Engineer: The target is an RNA-binding S4 domain-containing protein from Alphaproteobacteria. The site spans strands, nearby loops and a stretch of helix, and the binder is an antibody Fv.

Target: MSKMTEQDSLRVDKYLWFARFFKTRSLATKRANGGRIRINGNKIKKSSDTVRIGDILTFAQGNEIRVIRVLNLGTRRGPAQEAQSLYEDITPNEDTDEATRDKLLAKM

Starting binder: VH: QVQLVQSGAEVKKPGASVKVSCKAFGYTFTKYEIHWVRQAPGQGLEWVGWINLGNGETNYAQKFQGRVTMTRDTSISTAYMELSRLRSDDTAVYYCARKYVGRHHLDIWGQGTMVTVSS VL: DIQMTQSPSSVSASVGDRVTIACRASESINLVLNWYQQRPGKAPQLLIYAADLLQSGVPSRFSGSGSGTDFTLTINSLQPEDFATYYCQQLLGGLSTFGGGTKLEIK

Folding the sequences together gives this model.
Amino acid sequence: MSKMTEQDSLRVDKYLWFARFFKTRSLATKRANGGRIRINGNKIKKSSDTVRIGDILTFAQGNEIRVIRVLNLGTRRGPAQEAQSLYEDITPNEDTDEATRDKLLAKM
Amino acid sequence: QVQLVQSGAEVKKPGASVKVSCKAFGYTFTKYEIHWVRQAPGQGLEWVGWINLGNGETNYAQKFQGRVTMTRDTSISTAYMELSRLRSDDTAVYYCARKYVGRHHLDIWGQGTMVTVSS
Amino acid sequence: DIQMTQSPSSVSASVGDRVTIACRASESINLVLNWYQQRPGKAPQLLIYAADLLQSGVPSRFSGSGSGTDFTLTINSLQPEDFATYYCQQLLGGLSTFGGGTKLEIK
């Protein structure tokens, strides 16, 4: 019936570190515990809350708000190309359709 | 008014080289990759490679290793693809297309450059 | 390299028809699957990215679905401008491959 992958979910702090959004695992954990992360529009409660492939994450990175779709969970913090393959960046930017940007920001 | 404008058609003899340009308008050039994709007459799309416009890193399809060089000039927002030791089966339309770093799709394409290789 | 297999290679249909085009990857690409439309004599244009996200300006009669290895592009209520060639593409791990294309022709 449904196929199970080897890993169905991953802690959000570990995921953000694997994807290279934060330099260290402890920084990722600190930012996740700060409560400024949403998974599919819902605020997380703790850094060990999990993400799955297809989830939409919204989070602060420095002075920016990032919006990404989880494409793969990963198994390690690899080089930049590997890290980029874990997500699709859907953060609105100057080159993006304004309607898409407004829709995404409204979900935050 | 985001667009990619490519250089004009080229006719070359076997053994020559060709250098196609792709000039970007209306967006921050260095936040993107440029991918090159070719299409022989009546055939499908074939990926050639990419260049990161911010740092100059390149990656080429194995088929083109040793014959293709991709470069950029950030001061004029232009990417280049040079293909050497041309042969008749390199006859194709060559497209440039952009990819935002951190995204995984080609959202804006140039108009294409016809390269004809004939004796 | 990941191989992308499109089917059918061509399809004949009428205005108003519903058409489904399939794309299969030789190994899992999760959601990293794009669809492009190429009208005769024109550059390709992005339709769908990340398997099911519609590019800005693309009509809602286009939809994508699938994950892993099996993907589908669906066009509801075909219009005259939809008669074109459609390509799937994967872009995983810094490499890319396109499917062989599906030519959609007027019946």
């Amino acid at each position: 019936m449904s196929k199970m992958t080897e890993q169905d979910s991953l802690r959000v702090d570990k995921y953000l570190w694997f994807a290279r959004f934060f330099k260290t695992r402890s920084l990722a954990t600190k930012r996740a515990n700060g409560g400024r992360i949403r998974i599919n529009g819902n605020k997380i409660k703790k850094s060990s809350d999990t993400v799955r492939i297809g989830d939409i994450l919204t989070f602060a990175q420095g002075n920016e708000i990032r919006v990404i779709r989880v494409l793969n969970l990963g198994t390690r913090r690899g080089p930049a190309q590997e890290a980029q393959s874990l997500y699709e960046d859907i953060t609105p930017n100057e080159d993006t359709d304004e309607a898409t940007r407004d829709k995404l920001l409204a979900k935050m | 008014q985001v667009q990619l404008v490519q250089s004009g058609a080229e006719v070359k003899k076997p053994g020559a080289s060709v250098k196609v340009s792709c000039k970007a308008f209306g967006y921050t050039f260095t936040k993107y990759e440029i991918h090159w994709v070719r299409q022989a007459p009546g055939q499908g799309l074939e990926w050639v490679g990419w260049i990161n416009l911010g740092n100059g890193e390149t990656n080429y399809a194995q088929k083109f290793q040793g014959r293709v060089t991709m470069t950029r000039d950030t001061s004029i927002s232009t990417a280049y693809m040079e293909l050497s030791r041309l042969r008749s089966d390199d006859t194709a339309v060559y497209y440039c297309a952009r990819k935002y770093v951190g995204r995984h799709h080609l959202d804006i394409w140039g108009q294409g450059t016809m390269v004809t290789v004939s004796s | 390299d990941i191989q992308m297999t499109q089917s059918p290679s061509s399809v004949s249909a009428s205005v108003g028809d519903r058409v489904t085009i399939a794309c299969r990857a030789s190994e899992s690409i999760n959601l990293v699957l794009n669809w492009y439309q190429q009208r005769p004599g024109k550059a390709p244009q992005l339709l769908i990215y990340a398997a099911d996200l519609l590019q800005s300006g693309v009509p809602s009669r286009f939809s994508g679905s699938g994950s892993g290895t099996d993907f589908t592009l669906t066009i509801n209520s075909l219009q005259p401008e939809d008669f074109a060639t459609y390509y799937c593409q994967q872009l995983l791990g810094g490499l890319s491959t396109f499917g062989g294309g599906t030519k959609l022709e007027i019946k």

Analyst: All structures and outcomes here are computed from predicted interfaces, not measured. H: and L: mark the binder's heavy and light chains, each numbered sequentially, and unprefixed residues are the target's. The parent is the best design so far.

Engineer: In CDR-H3, H:R103 rests against D89 and hydrogen-bonds to the backbones of D89 and T91. Is the H:R103→Y mutant predicted to be the better binder?

Analyst: No, predicted worse. It has no reliable pose, perhaps because tyrosine cannot reproduce arginine's several hydrogen-bond donors.

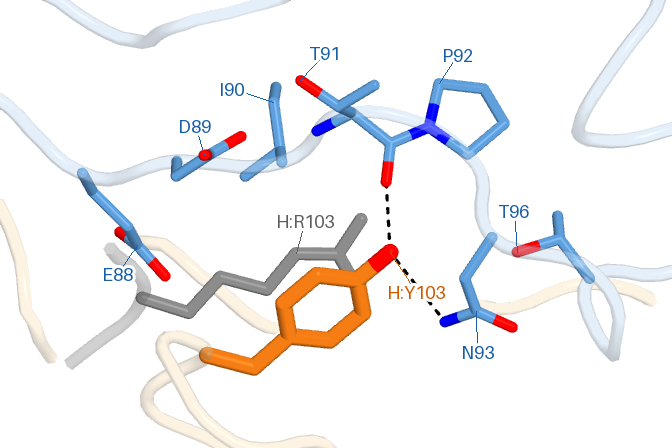
H:R103→Y near D89 and T91, with the old side chain gray, the new one orange and target residues blue. In every panel, a dashed line is a polar contact in that particular model; the description keeps to bonds found in a majority of the models.

Engineer: How would you characterise the impact of H:R103→M, replacing that same arginine, on the bound state?

Analyst: It is predicted to be greatly destabilised, again with an uncertain pose. Methionine is long but donates no side-chain hydrogen bonds, suggesting that reach alone is insufficient.

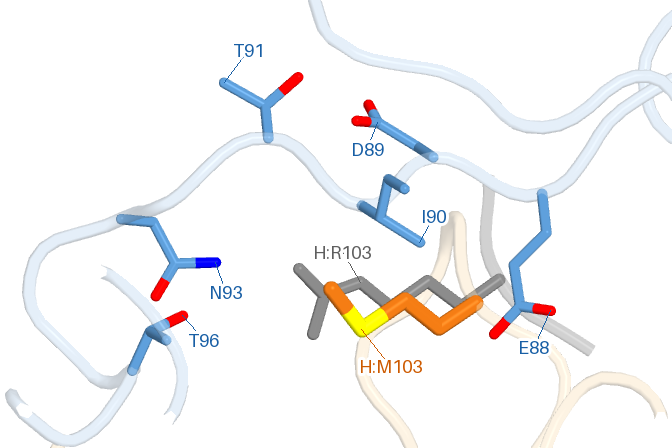
H:R103→M near D89 and T91.

Engineer: In CDR-L1, L:N30 touches L71 and N72, hydrogen-bonding to N72 and the L71 backbone. Say whether L:N30→E hurts or helps binding.

Analyst: It hurts, in the prediction. No dependable pose shows why, though a longer, charged side chain may fit this loop poorly.

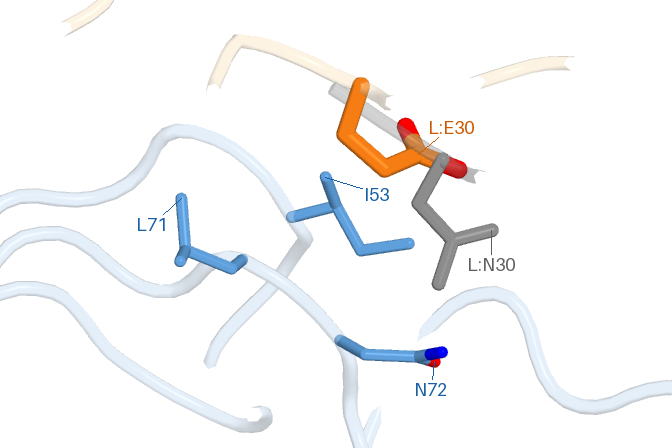
L:N30→E near L71 and N72.

Engineer: H:H105 in CDR-H3 hydrogen-bonds to E88. Claim: the H:H105→K mutant binds better than the parent. Agree or disagree?

Analyst: Disagree; it's predicted about equal. Lysine finds no lasting contact, so the histidine's bond seems dispensable. The parent stays.

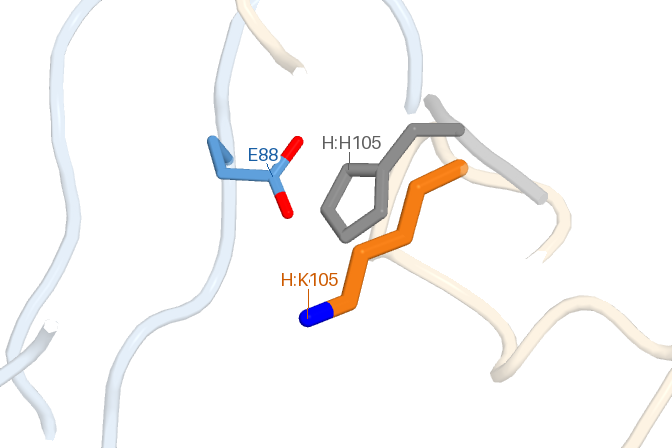
H:H105→K near E88.

Engineer: H:H104 in CDR-H3 lies against L71 and E88, hydrogen-bonds to the Q84 and Y87 backbones, and bonds to E88 through its own backbone. L:L31 in CDR-L1 touches I53, R69 and L71. Is this binder improved by H:H104→N with L:L31→I?

Analyst: It appears not; predicted binding worsens sharply. The pose is unresolved, and this mutant alone cannot separate the two changes.

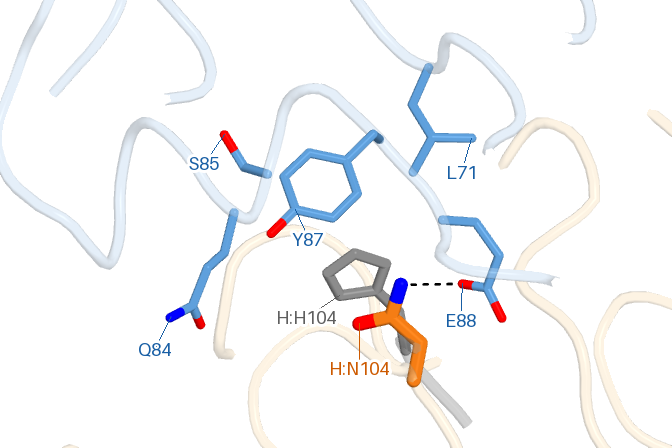
H:H104→N near Q84, Y87 and E88.

Engineer: L:S56 in CDR-L2 touches and hydrogen-bonds to D97. Is the L:S56→T mutant predicted to be the better binder?

Analyst: No, predicted comparable, so it is not kept. Threonine lets go of D97, while L:L53 gains contact with R69. The D97 bond may be minor, or its loss offset.

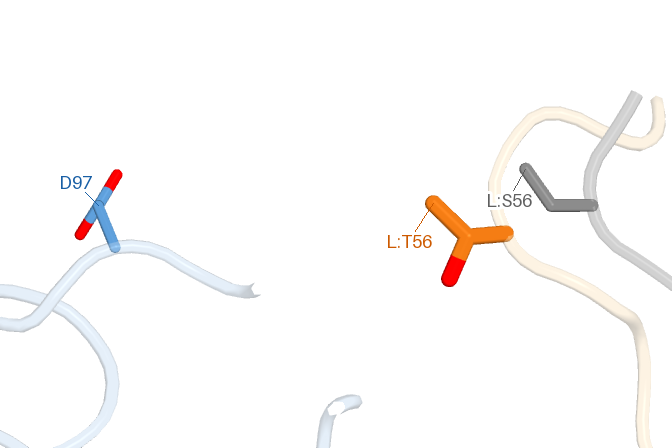
L:S56→T near D97.

Engineer: Back to L:N30, which holds L71 and N72. How does L:N30→S affect the bound state?

Analyst: The modelled bound state is about as stable, and the parent stays. Serine keeps only the L71 backbone bond, and L:S56 stops packing against D97. Given glutamate's result, a small, neutral polar residue seems sufficient.

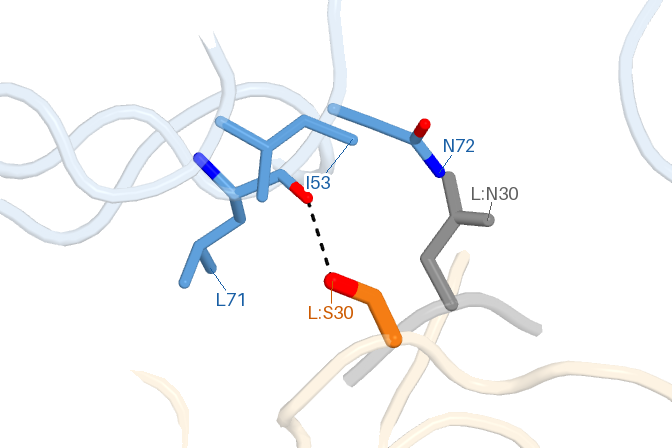
L:N30→S near L71 and N72.

Engineer: H:H104 contacts L71, Q84, Y87 and E88. Say whether H:H104→N alone hurts or helps.

Analyst: It helps predicted binding greatly, and this mutant becomes the parent. Asparagine gives up the ring's packing, keeps its hydrogen bonds and adds one to E88. The L:G93 backbone gains a bond to S85, while L:N30 loses its bond to L71. A compact amide probably suits this polar spot. The earlier double mutant's loss now points to L:L31→I, at least in that pairing.

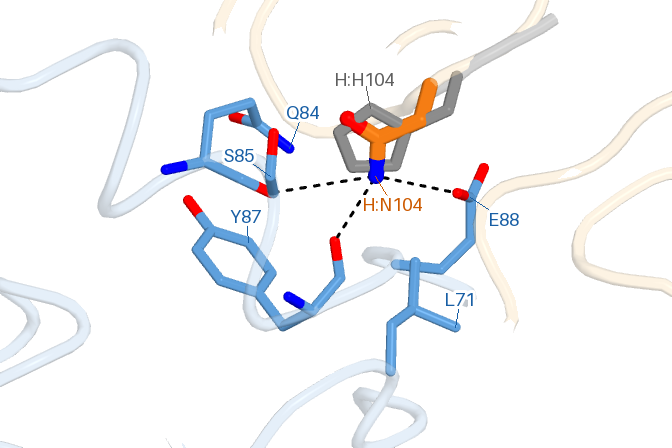
H:H104→N near L71, Q84, Y87 and E88.

Engineer: H:G26 in CDR-H1 only grazes D95. Claim: the H:G26→Y mutant binds better than the parent. Agree or disagree?

Analyst: Disagree; it's computed to be about equal and is not kept. H:R98 gains a bond to the D95 backbone, but the tyrosine makes no persistent contact, probably lying too far out.

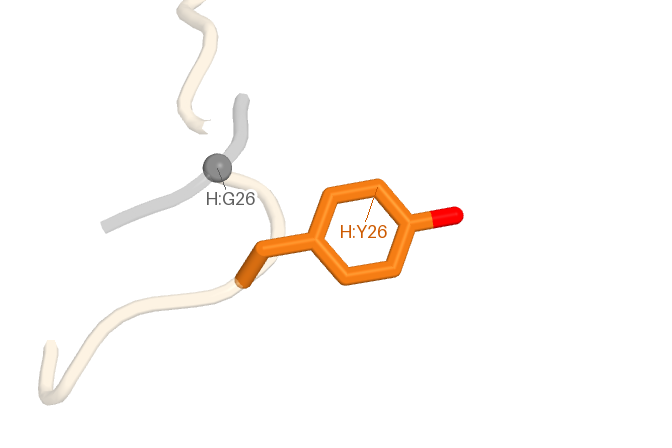
H:G26→Y, with no target residue close enough to draw.

Engineer: H:R103 lies against E88 and D89 and bonds to the D89 and T91 backbones, while H:N104 bonds to Q84, Y87 and E88. Is the binder improved by H:R103→H with H:N104→R?

Analyst: It appears not; predicted binding is far worse. The histidine keeps only the T91 bond, and the new arginine merely leans on E88. The pose shifts: L:L31 meets R69, but H:W50 loses its packing with Q81, H:G102 its bond to D89, and H:H105 its bond to E88. The disrupted hydrogen-bond network is a likely cause, though neither change can be singled out.

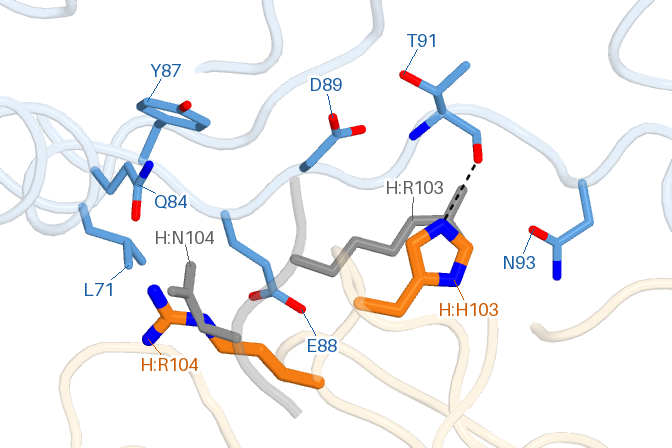
H:R103→H and H:N104→R near E88, D89 and T91.

Engineer: H:V101 in CDR-H3 just brushes Q84. Is the H:V101→Y mutant predicted to be the better binder?

Analyst: Yes, predicted better, and it becomes the parent. Tyrosine settles against Q84. Hydrogen bonds appear from H:E33 to Q81 and from H:K99 to Q84, and L:A50 meets E88. The larger ring probably covers helix surface that valine hardly reaches.

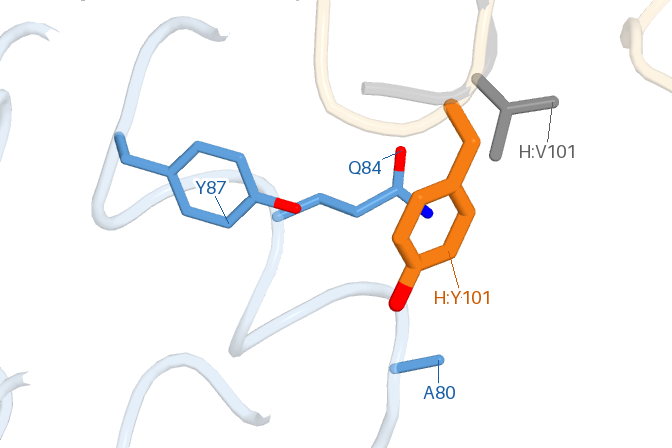
H:V101→Y near A80, Q84 and Y87.

Engineer: Next door, the H:G102 backbone hydrogen-bonds to Q84 and to the D89 backbone. How would you characterise the impact of H:G102→F?

Analyst: The predicted bound state is destabilised. Phenylalanine keeps the D89 bond and packs against Y87 and D89, and H:R103 gains contact with E88. However, the backbone bond to Q84 goes, as do the H:E33 and H:K99 bonds. The added bulk may ease the loop away from the helix.

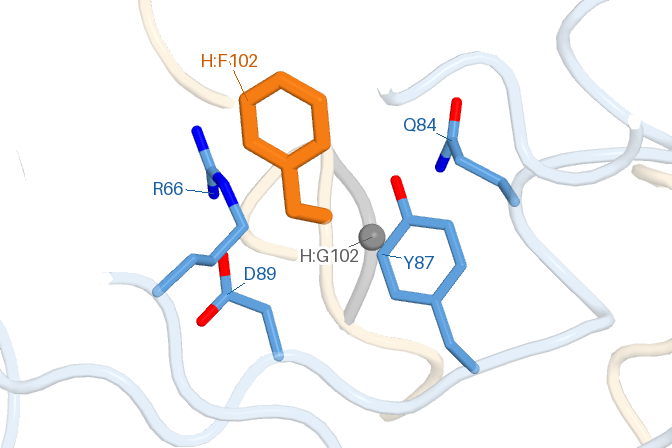
H:G102→F near Q84, Y87 and D89.

Engineer: In CDR-L1, L:L31 touches I53 and L71, and L:V32 touches L71. Say whether L:L31→R with L:V32→I hurts or helps.

Analyst: The pair is predicted to help, and both carry forward. In a shifted pose, isoleucine contacts L71 and S85, H:Y101 reaches A80, and L:N30 releases N72. Arginine loses leucine's packing and sits near the like-charged R69, normally a penalty. The added packing may outweigh that, but neither change is tested alone.

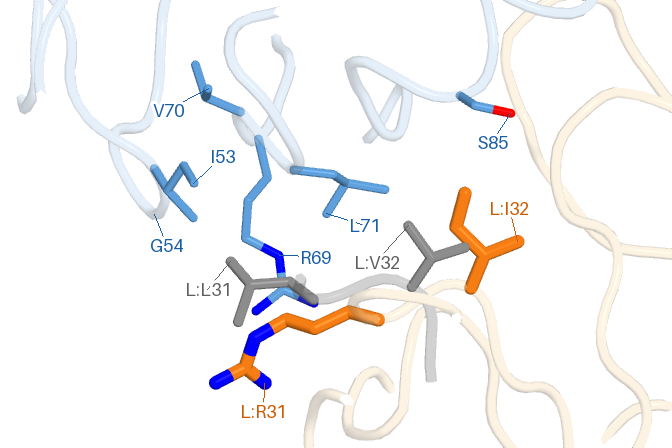
L:L31→R and L:V32→I near R69, L71 and S85.

Engineer: H:N104 still bonds to Q84, Y87 and E88. Claim: the H:N104→Q mutant binds better than the parent. Agree or disagree?

Analyst: Disagree; it's predicted to bind far worse. Glutamine rests on Q84 and keeps the bond there, plus its own backbone bond to E88. It loses the side-chain bonds to Y87 and E88, and H:Y101 leaves A80. One extra methylene probably puts the amide out of register.

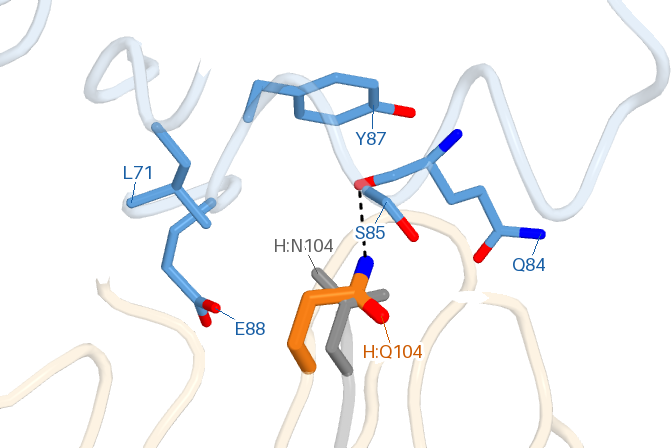
H:N104→Q near Q84, Y87 and E88.

Engineer: Framework residue L:Y49 lies against E88, and L:L92 in CDR-L3 skims S85. Is the binder improved by L:Y49→R with L:L92→N?

Analyst: It appears not; computed binding worsens greatly. Arginine bonds to the D89 backbone instead, and asparagine only grazes Q81 and S85. L:L53 loses R69, and L:G93 its bond to S85. These losses may outweigh the new bond, though each change's share is unknown.

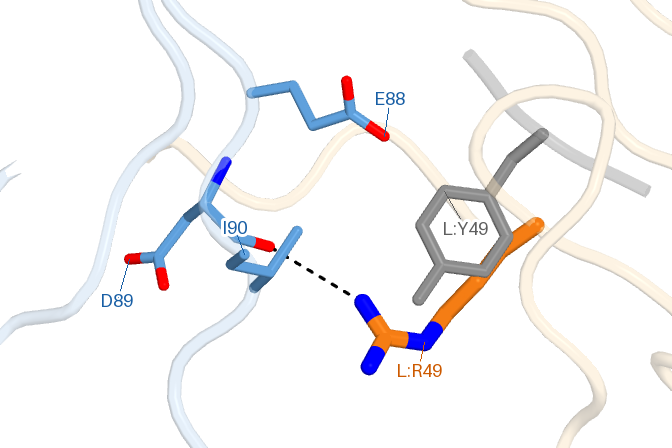
L:Y49→R near E88, D89 and I90.

Engineer: H:K99 in CDR-H3 hydrogen-bonds to Q84, and L:I32 contacts L71 and S85. Is the mutant with H:K99→L and L:I32→L predicted to be the better binder?

Analyst: No, predicted far worse, with no trustworthy pose. Leucine cannot make lysine's hydrogen bond and branches differently from isoleucine, so either change could be responsible.

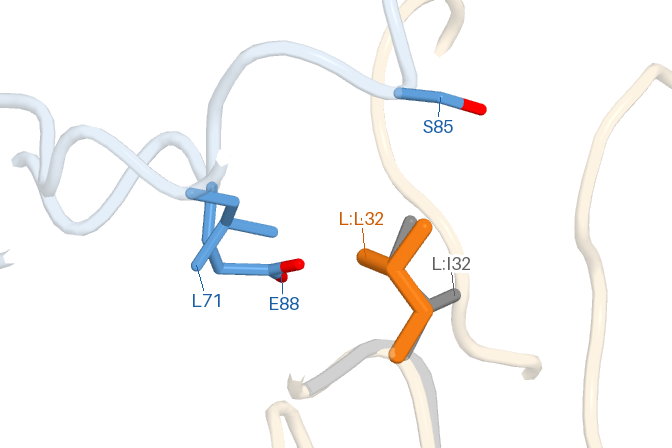
L:I32→L laid onto the parent's pose, near L71, S85 and E88.

Engineer: Which design comes out best overall?

Analyst: The one carrying H:V101→Y, H:H104→N, L:L31→R and L:V32→I. It is predicted to bind far better than the start, with a confidently modelled interface.

Final binder: VH: QVQLVQSGAEVKKPGASVKVSCKAFGYTFTKYEIHWVRQAPGQGLEWVGWINLGNGETNYAQKFQGRVTMTRDTSISTAYMELSRLRSDDTAVYYCARKYYGRNHLDIWGQGTMVTVSS VL: DIQMTQSPSSVSASVGDRVTIACRASESINRILNWYQQRPGKAPQLLIYAADLLQSGVPSRFSGSGSGTDFTLTINSLQPEDFATYYCQQLLGGLSTFGGGTKLEIK

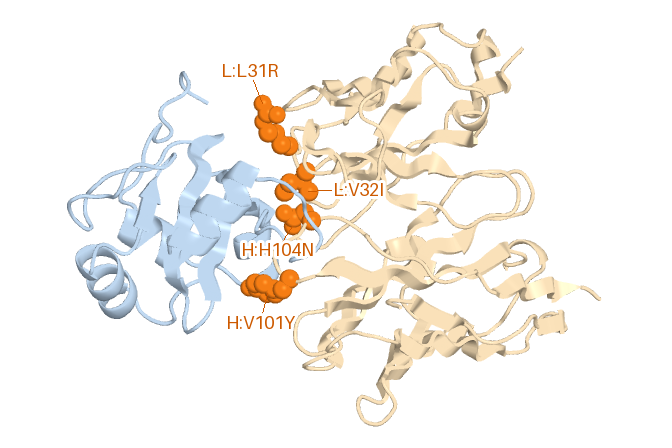
The whole final complex, with the target pale blue, the binder pale orange and side chains that differ from the start as orange spheres.

Engineer: What does this target want from a binder?

Analyst: The predictions favour a CDR-H3 that hydrogen-bonds to the target backbone at Q84, Y87, D89 and T91. That means glycine at H:102, arginine's donors at H:103 and asparagine's short amide at H:104. They also favour tyrosine at H:101 against the helix, supported by polar contacts from H:E33 and H:K99.

On the light chain, the favoured design places hydrophobic L:I32 against L71 and S85, L:Y49 against E88, and acidic L:D52 in a salt bridge with R69, though none is tested separately. H:26, H:105 and L:56 tolerate the changes tried, and L:30 accepts serine.

The predictions argue against bulk at H:102, tyrosine or methionine at H:103, a longer amide at H:104, glutamate at L:30 and probably isoleucine at L:31. Extra packing seems to pay only when the central hydrogen bonds survive.